Researcher: The target is a SpoVG family protein from a Planctomycetota bacterium: MDSKLRDIFTITEVRIRLADEPRGGLIGWASCVLNGMFLLDSIAVFRGESGEFLLSFPKKSSQHGTEYHFFKPITRSAYQQLLEAIVKRLDLTRKDLR
The starting minibinder is: MYLEKVEKSGGKILYVRRDDNGRIIGVMFPSSSPIIVVVDADHEDMEKVHEEFEKLAKEEAKKISDDIPAFVFLMDDETFRKFLSQ

Folding the sequences together gives this model.
């Protein structure tokens, strides 16, 4: 009961766009909404050499010339939960398209 | 540049990183799920604040459980100031 008052990390509105010509393991791109507040857009989805799905987060150059990610998970738990939501939607999308 | 630890009512904590002029560079919400870090990507000290808050977020997550998720957002200055005003 004590731990049940914690907020829960929520991913909604997951959308997938498949790459027209996959290269280097790239499958496509995903977007979603974190906790109803933050749009996570342009997440690249790859299939790794071991057959696992991987995410890459969009980069931008700062005014000082340094590259940075617009957003990214800091912890493994955040990464894995985001990946699970995207892969679940990816599986549904591929079944629909055959 | 300095770090301010703000205690809100109910014992909740907010971390604020400010430059020497008092301008906010970044904020961290350690009590949310996920733990949220937001940094002004256009500030000259962005990289330092980002690195420090990532480390702090991981330390805060470990105090409770390795399962606590955390995210960082690097926003341009206009977006960051609008975020802060909410």
């Amino acid at each position: 009961m004590d731990s049940k008052l914690r907020d829960i990390f929520t991913i909604t509105e997951v959308r997938i766009r498949l790459a027209d010509e996959p290269r280097g393991g790239l499958i496509g791109w995903a977007s979603c909404v974190l906790n109803g507040m933050f749009l996570l857009d342009s997440i690249a989805v790859f299939r790794g050499e071991s057959g696992e799905f991987l995410l890459s987060f969009p980069k931008k150059s700062s005014q000082h010339g340094t590259e940075y990610h617009f957003f990214k998970p800091i912890t493994r738990s955040a990464y894995q939960q985001l990946l699970e939501a995207i892969v679940k939607r990816l599986d549904l999308t591929r079944k629909d398209l055959r | 540049m300095y770090l301010e630890k703000v205690e809100k009512s109910g014992g909740k904590i907010l971390y604020v990183r400010r430059d020497d002029n008092g301008r906010i560079i970044g904020v961290m919400f350690p009590s949310s799920s996920p733990i949220i870090v937001v940094v002004d990507a256009d500030h000259e000290d962005m990289e330092k604040v980002h690195e420090e808050f990532e480390k702090l977020a991981k330390e805060e997550a470990k105090k409770i459980s390795d399962d606590i998720p955390a995210f960082v957002f690097l926003m341009d200055d206009e977006t960051f100031r609008k975020f802060l005003s909410q």

Modeller: All structures and changes in binding here are computed rather than measured.

Researcher: I'm tempted to drop the design with S33A and E47F. Would I miss a better binder?

Modeller: No, predicted binding is about the same, so the start remains the running best. Binder A33 keeps the backbone hydrogen bond to target N35 and adds contact with R6. On the binder's first helix, F47 trades a hydrogen bond to target T66 for wider packing that includes S62 and Y68.

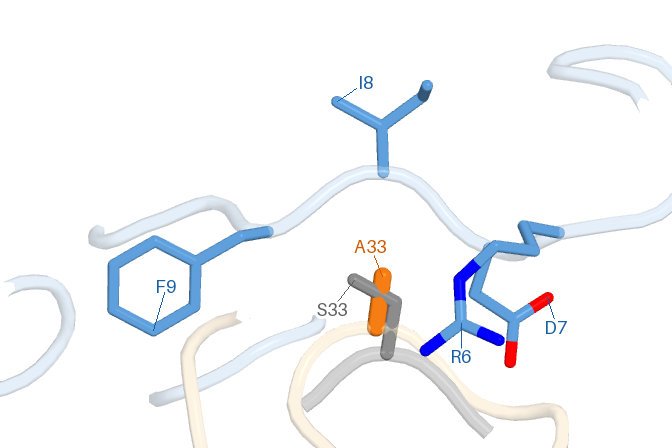
Binder S33A beside target R6, D7, I8 and F9, with the old side chain gray, the new one orange and target residues blue. Dashes in these pictures mark polar contacts in a single prediction; the text counts only contacts that most of the models share.

Researcher: Would S31Y with F71M tighten or loosen the grip?

Modeller: Neither, the predictions suggest, so both are left behind. Binder Y31 finds no lasting contact. On the strand that pairs with the target, methionine keeps most of F71's partners, including target F9, L40 and L82, but loses L34 and A78.

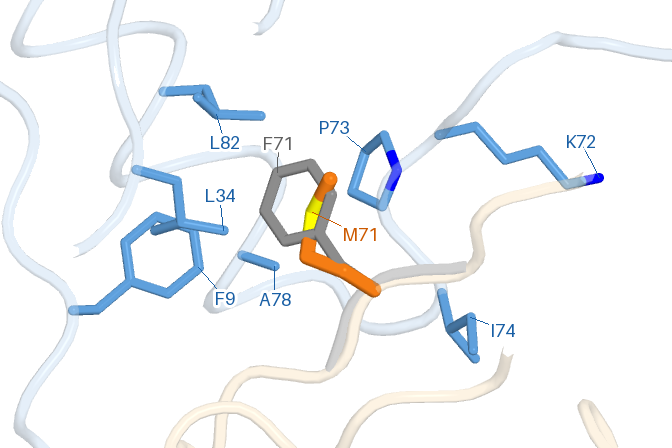
Binder F71M among target F9, L34, P73, A78 and L82.

Researcher: Is binding impaired by K8L, S31T and A41L?

Modeller: Not at all; it's predicted to improve, making this the running best. Binder loop residue 41 moves from target Y68 to F70, whose ring plausibly suits a larger hydrophobic neighbour. Binder T31 only grazes the target and L8 has no stable contact, though no substitution can be credited alone.

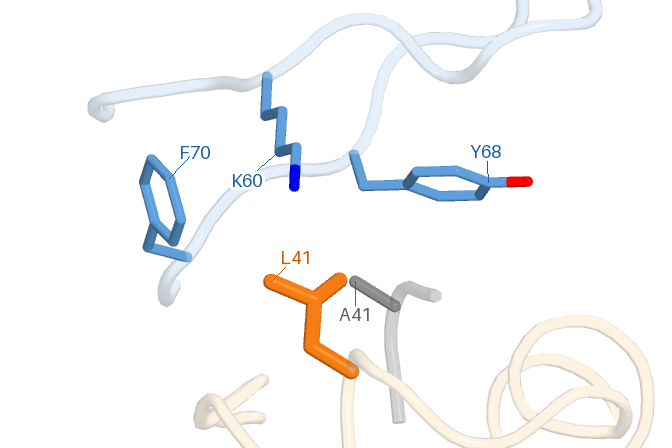
Binder A41L near target K60, Y68 and F70.

Researcher: Do S32F, E54V and F73K give better affinity than the running best has?

Modeller: No, poorer predicted affinity. Binder F73 lies against target L34, F38, L40 and F71, whereas lysine keeps only F38 and brings charge to a greasy patch. Binder V54 loses the salt bridge to target K72, and F32 finds no steady partner. Either loss could matter.

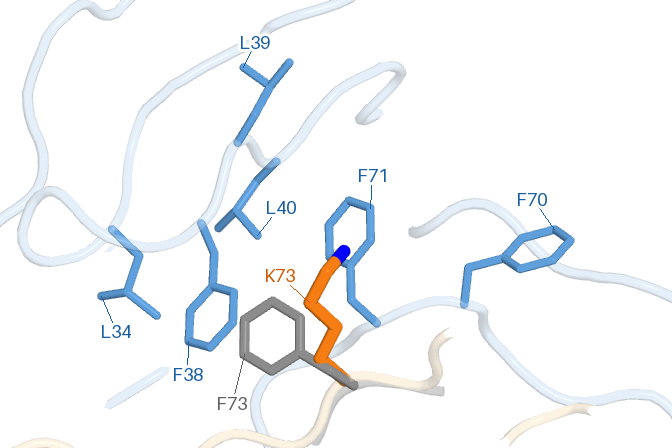
Binder F73K facing target L34, F38, L40 and F71.

Researcher: Would skipping P34A with P69E mean missing a better binder?

Modeller: No, drop it; predicted binding declines sharply. Binder P34 rests on target F9 and L34, and alanine holds neither, while neighbouring binder S33 loses its backbone hydrogen bonds. Binder E69 gains a hydrogen bond to target Q81 but leaves S77.

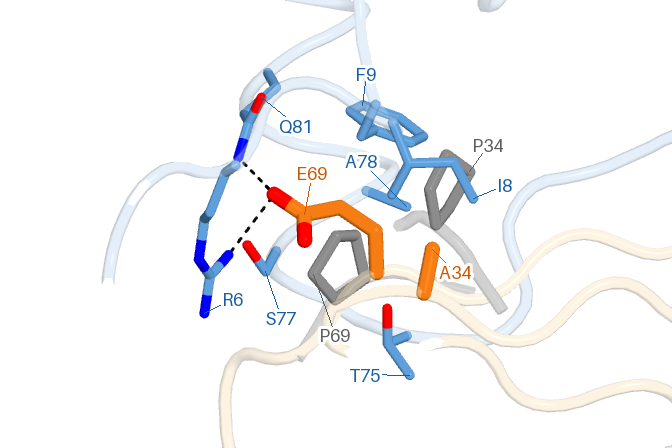
Binder P69E and P34A with target F9, S77, A78 and Q81.

Researcher: Would A57M with I64L tighten or loosen the grip?

Modeller: Loosen it greatly, in the prediction. Both helix positions have little contact before or after, so their own contacts don't explain it. Elsewhere, binder S33 and P34 lose their hold on target F9.

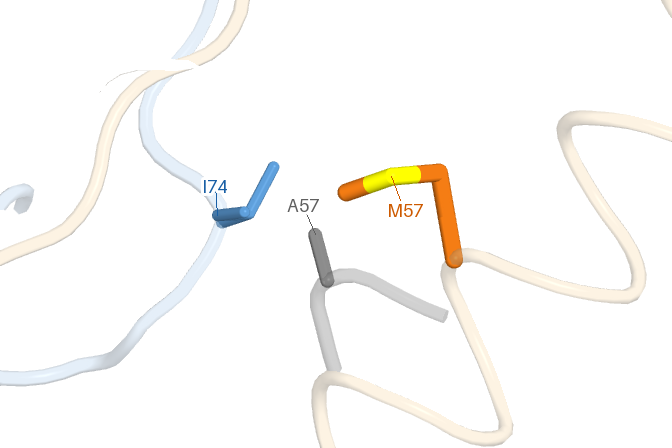
Binder A57M near target I74, with the old binder laid onto the new pose.

Researcher: Is binding impaired by S33A, K62P and I68M?

Modeller: Yes, the predicted loss is severe. The binder can't be placed reliably, so its new contacts are unknown. Beforehand, its S33 and I68 bond to the target through their backbones, and K62 has no regular partner. Proline may disrupt the first helix, but that is an inference.

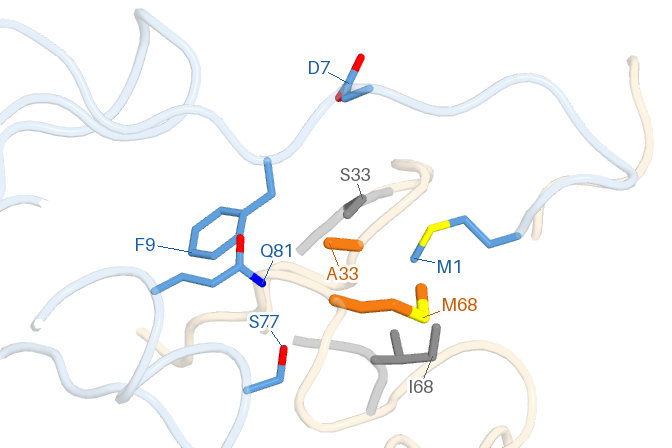
Binder S33A and I68M, laid onto the earlier design's pose, near target D7, F9, S77 and Q81.

Researcher: Do T31S, P34G and I68F improve on the running best's affinity?

Modeller: No, computed affinity is poorer. Binder F68 keeps the backbone bond to target T75 without adding packing, and S31 loses a faint contact. Binder G34 merely brushes target F9, and S33 loses its backbone bonds, perhaps because glycine slackens the loop.

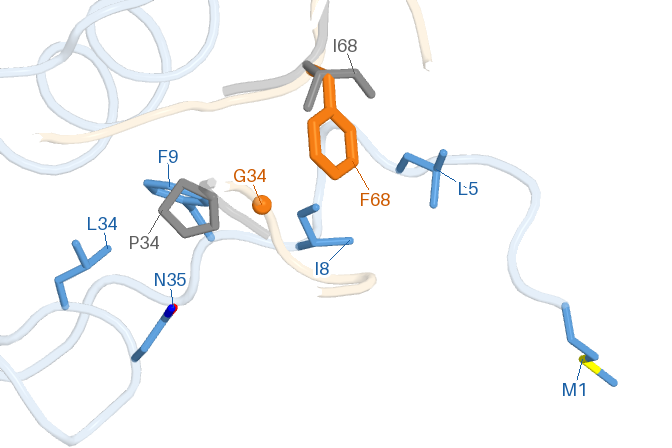
Binder I68F and P34G with target I8, F9, L34 and N35.

Researcher: If I drop S33T with M46I, do I miss an improvement?

Modeller: No, it's expected to bind about the same. Binder T33 exchanges a backbone bond with target F9 for a hydrogen bond to R6 and packing against R6 and I8. Binder I46 sits against target Y68 as methionine does. The running best stands.

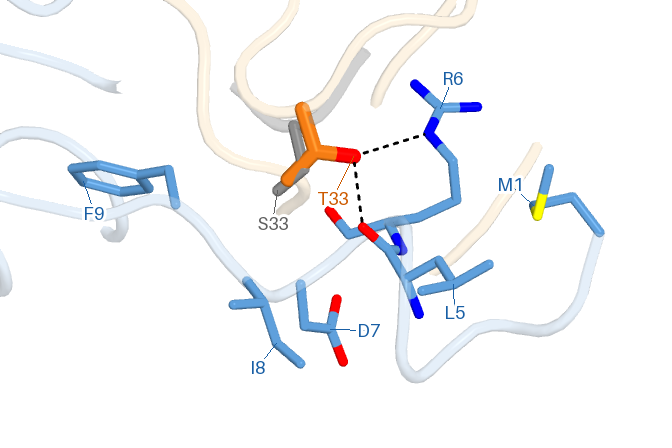
Binder S33T beside target R6, D7, I8 and F9.

Researcher: Would P34R with V72I tighten or loosen the grip?

Modeller: Tighten it, as modelled, and both carry forward. Binder R34 stretches along target L5, D7, I8 and F9 and hydrogen-bonds to the backbone of R6. Binder I72 keeps valine's strand pairing and its packing against target K72 and I74. The loop looks the likelier cause, but the two aren't separated.

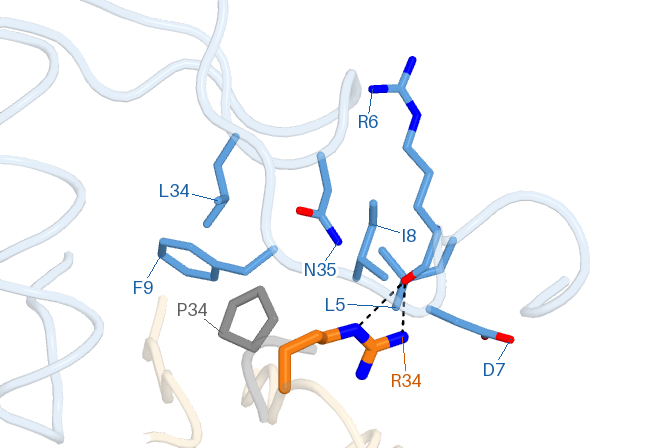
Binder P34R alongside target L5, R6, D7, I8 and F9.

Researcher: Is binding impaired by R34V, L74I and L84R?

Modeller: Yes, heavily, by prediction. Binder V34 keeps only target F9, and its side chain can't hydrogen-bond. Binder I74 preserves strand pairing but loses target Y68, while R84, on the binder's second helix, nearly lets go of target M1. All three could contribute.

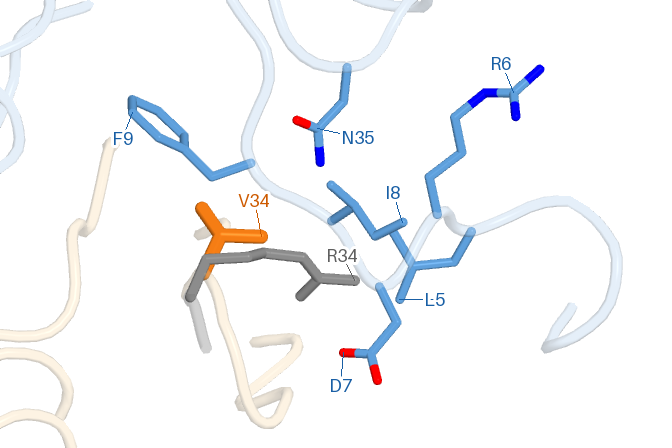
Binder R34V near target L5, R6, D7, I8 and F9.

Researcher: Does R34S with E51D give better affinity than the running best has?

Modeller: Yes, better predicted affinity, so it becomes the running best. Binder S34 covers less than arginine but touches target F9 and hydrogen-bonds to the backbone of I8, while binder T31 and S32 form new bonds to target D7. Helix position 51 has no steady contact either way, so I suspect the small polar residue lets the loop settle.

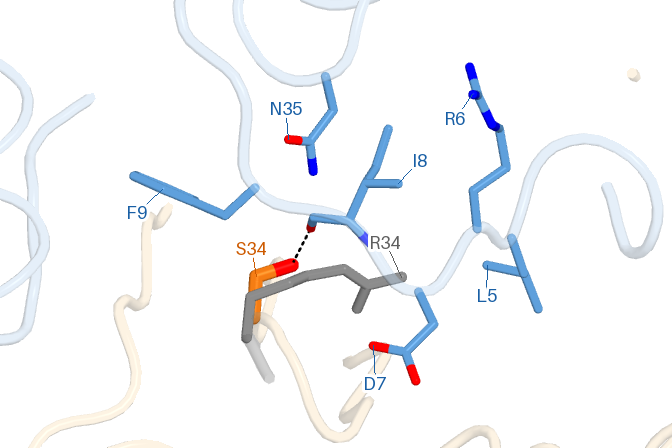
Binder R34S near target D7, I8 and F9.

Researcher: I'm tempted to leave out K12R with I64A. Would I lose a better binder?

Modeller: No, predicted binding hardly changes, and neither is kept. Binder K12, on the second strand, hydrogen-bonds to the backbone of target L5, which arginine only skims, so that bond may be dispensable. Binder position 64 has no lasting contact with either side chain.

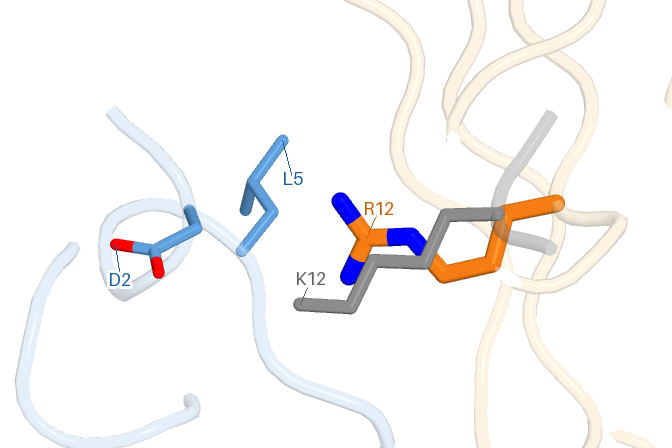
Binder K12R beside target D2 and L5.

Researcher: Would E47F with F73R tighten or loosen the grip?

Modeller: Loosen it, the prediction says. Binder R73 retains target F71 but loses L34, F38 and L40. Binder F47 swaps a hydrogen bond to target S62 for contact with Y68. E47F appears earlier in a neutral design, which points toward the charged replacement at 73.

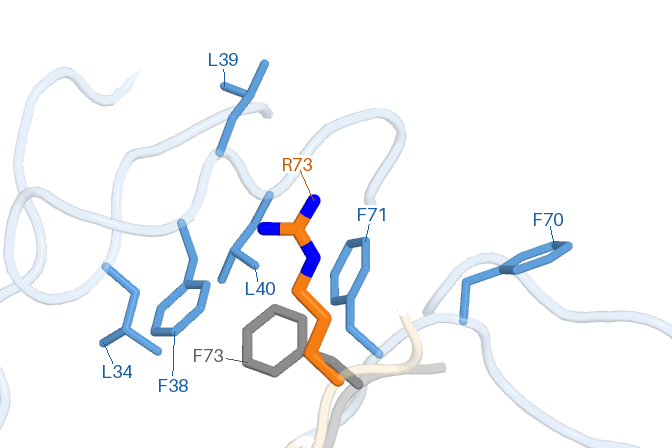
Binder F73R facing target L34, F38, L40 and F71.

Researcher: Is binding impaired by H50Y and A57G?

Modeller: No, it's predicted to be preserved, leaving the running best unchanged. Where histidine grazes target K72, binder Y50 reaches from the helix to target Y68 and K72 and bonds to the backbone of H69. Binder L41 loses target F70, possibly offsetting that. Binder position 57 still just brushes target I74.

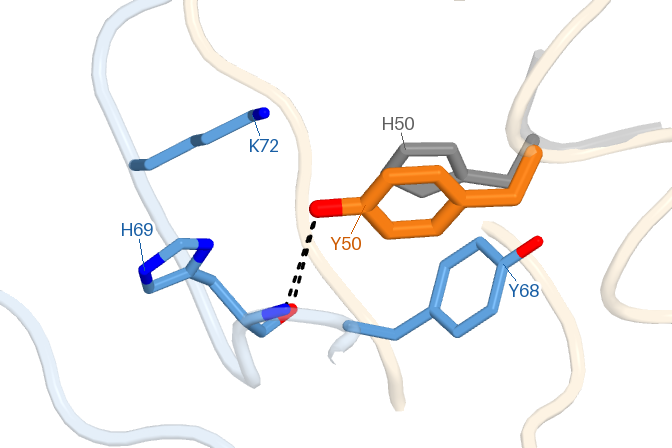
Binder H50Y near target Y68, H69 and K72.

Researcher: Do L8T and L41P give better affinity?

Modeller: No, modelled affinity is poorer. Binder P41 gives up target F70 and scarcely reaches K60, while position 8 stays marginal. The previous design loses that F70 contact without a predicted penalty, so proline's constraint on the loop, or threonine in the first strand, may also matter.

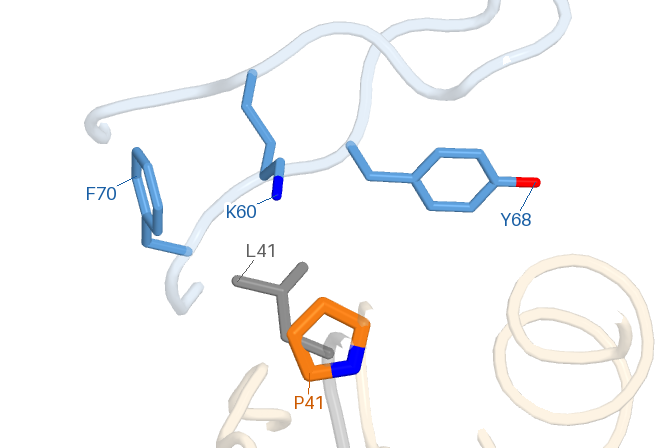
Binder L41P near target K60, Y68 and F70.

Researcher: Would dropping I36V with I72L cost me a better binder?

Modeller: No, computed binding is about equal, so neither carries forward. Binder V36 still meets target F38. Binder L72 keeps the backbone pairing with target K72 and packing against I74, though it stops packing against K72. Both strand positions seem to tolerate similar aliphatic residues.

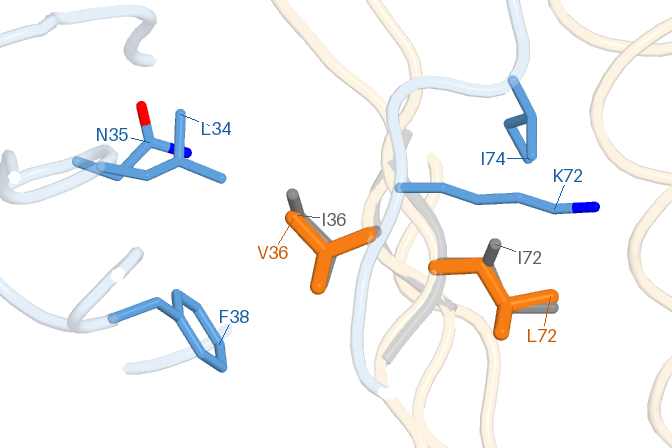
Binder I72L and I36V with target F38, K72 and I74.

Researcher: Which design is best overall?

Modeller: The one carrying K8L, S31T, P34S, A41L, E51D and V72I, predicted to bind far better than the start: MYLEKVELSGGKILYVRRDDNGRIIGVMFPTSSSIIVVVDLDHEDMEKVHDEFEKLAKEEAKKISDDIPAFIFLMDDETFRKFLSQ

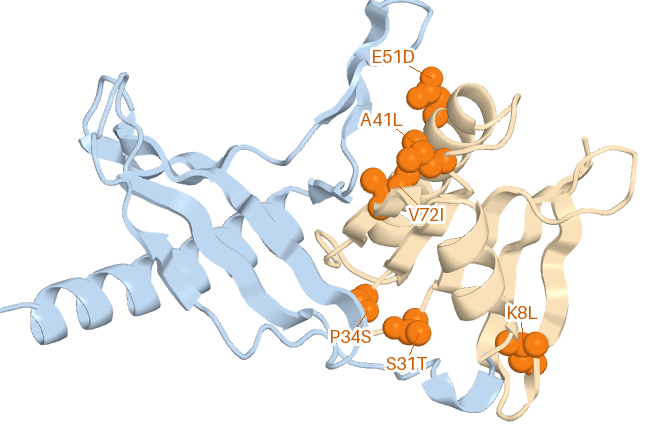
The final complex, with the target pale blue, the binder pale orange and side chains that differ from the start as orange spheres.

Researcher: What does this target want from a binder?

Modeller: The predictions favor a binder strand at 70 to 74, paired with the backbone of target F70, K72 and I74 and carrying hydrophobic side chains. That means phenylalanine or methionine at 71, an aliphatic residue at 72, and phenylalanine at 73 against target L34, F38 and L40. They also favor a polar binder loop at 31 to 34 that hydrogen-bonds along target R6 to I8, with serine or arginine at 34. The best design also places binder L41 against target F70 and binder E54 opposite target K72.

They disfavor designs with positive charge at binder 73, with alanine, glycine or valine at 34, with proline at 41 or 62, or with A57M and I64L together. Each of those substitutions comes with others, so individual blame remains an inference.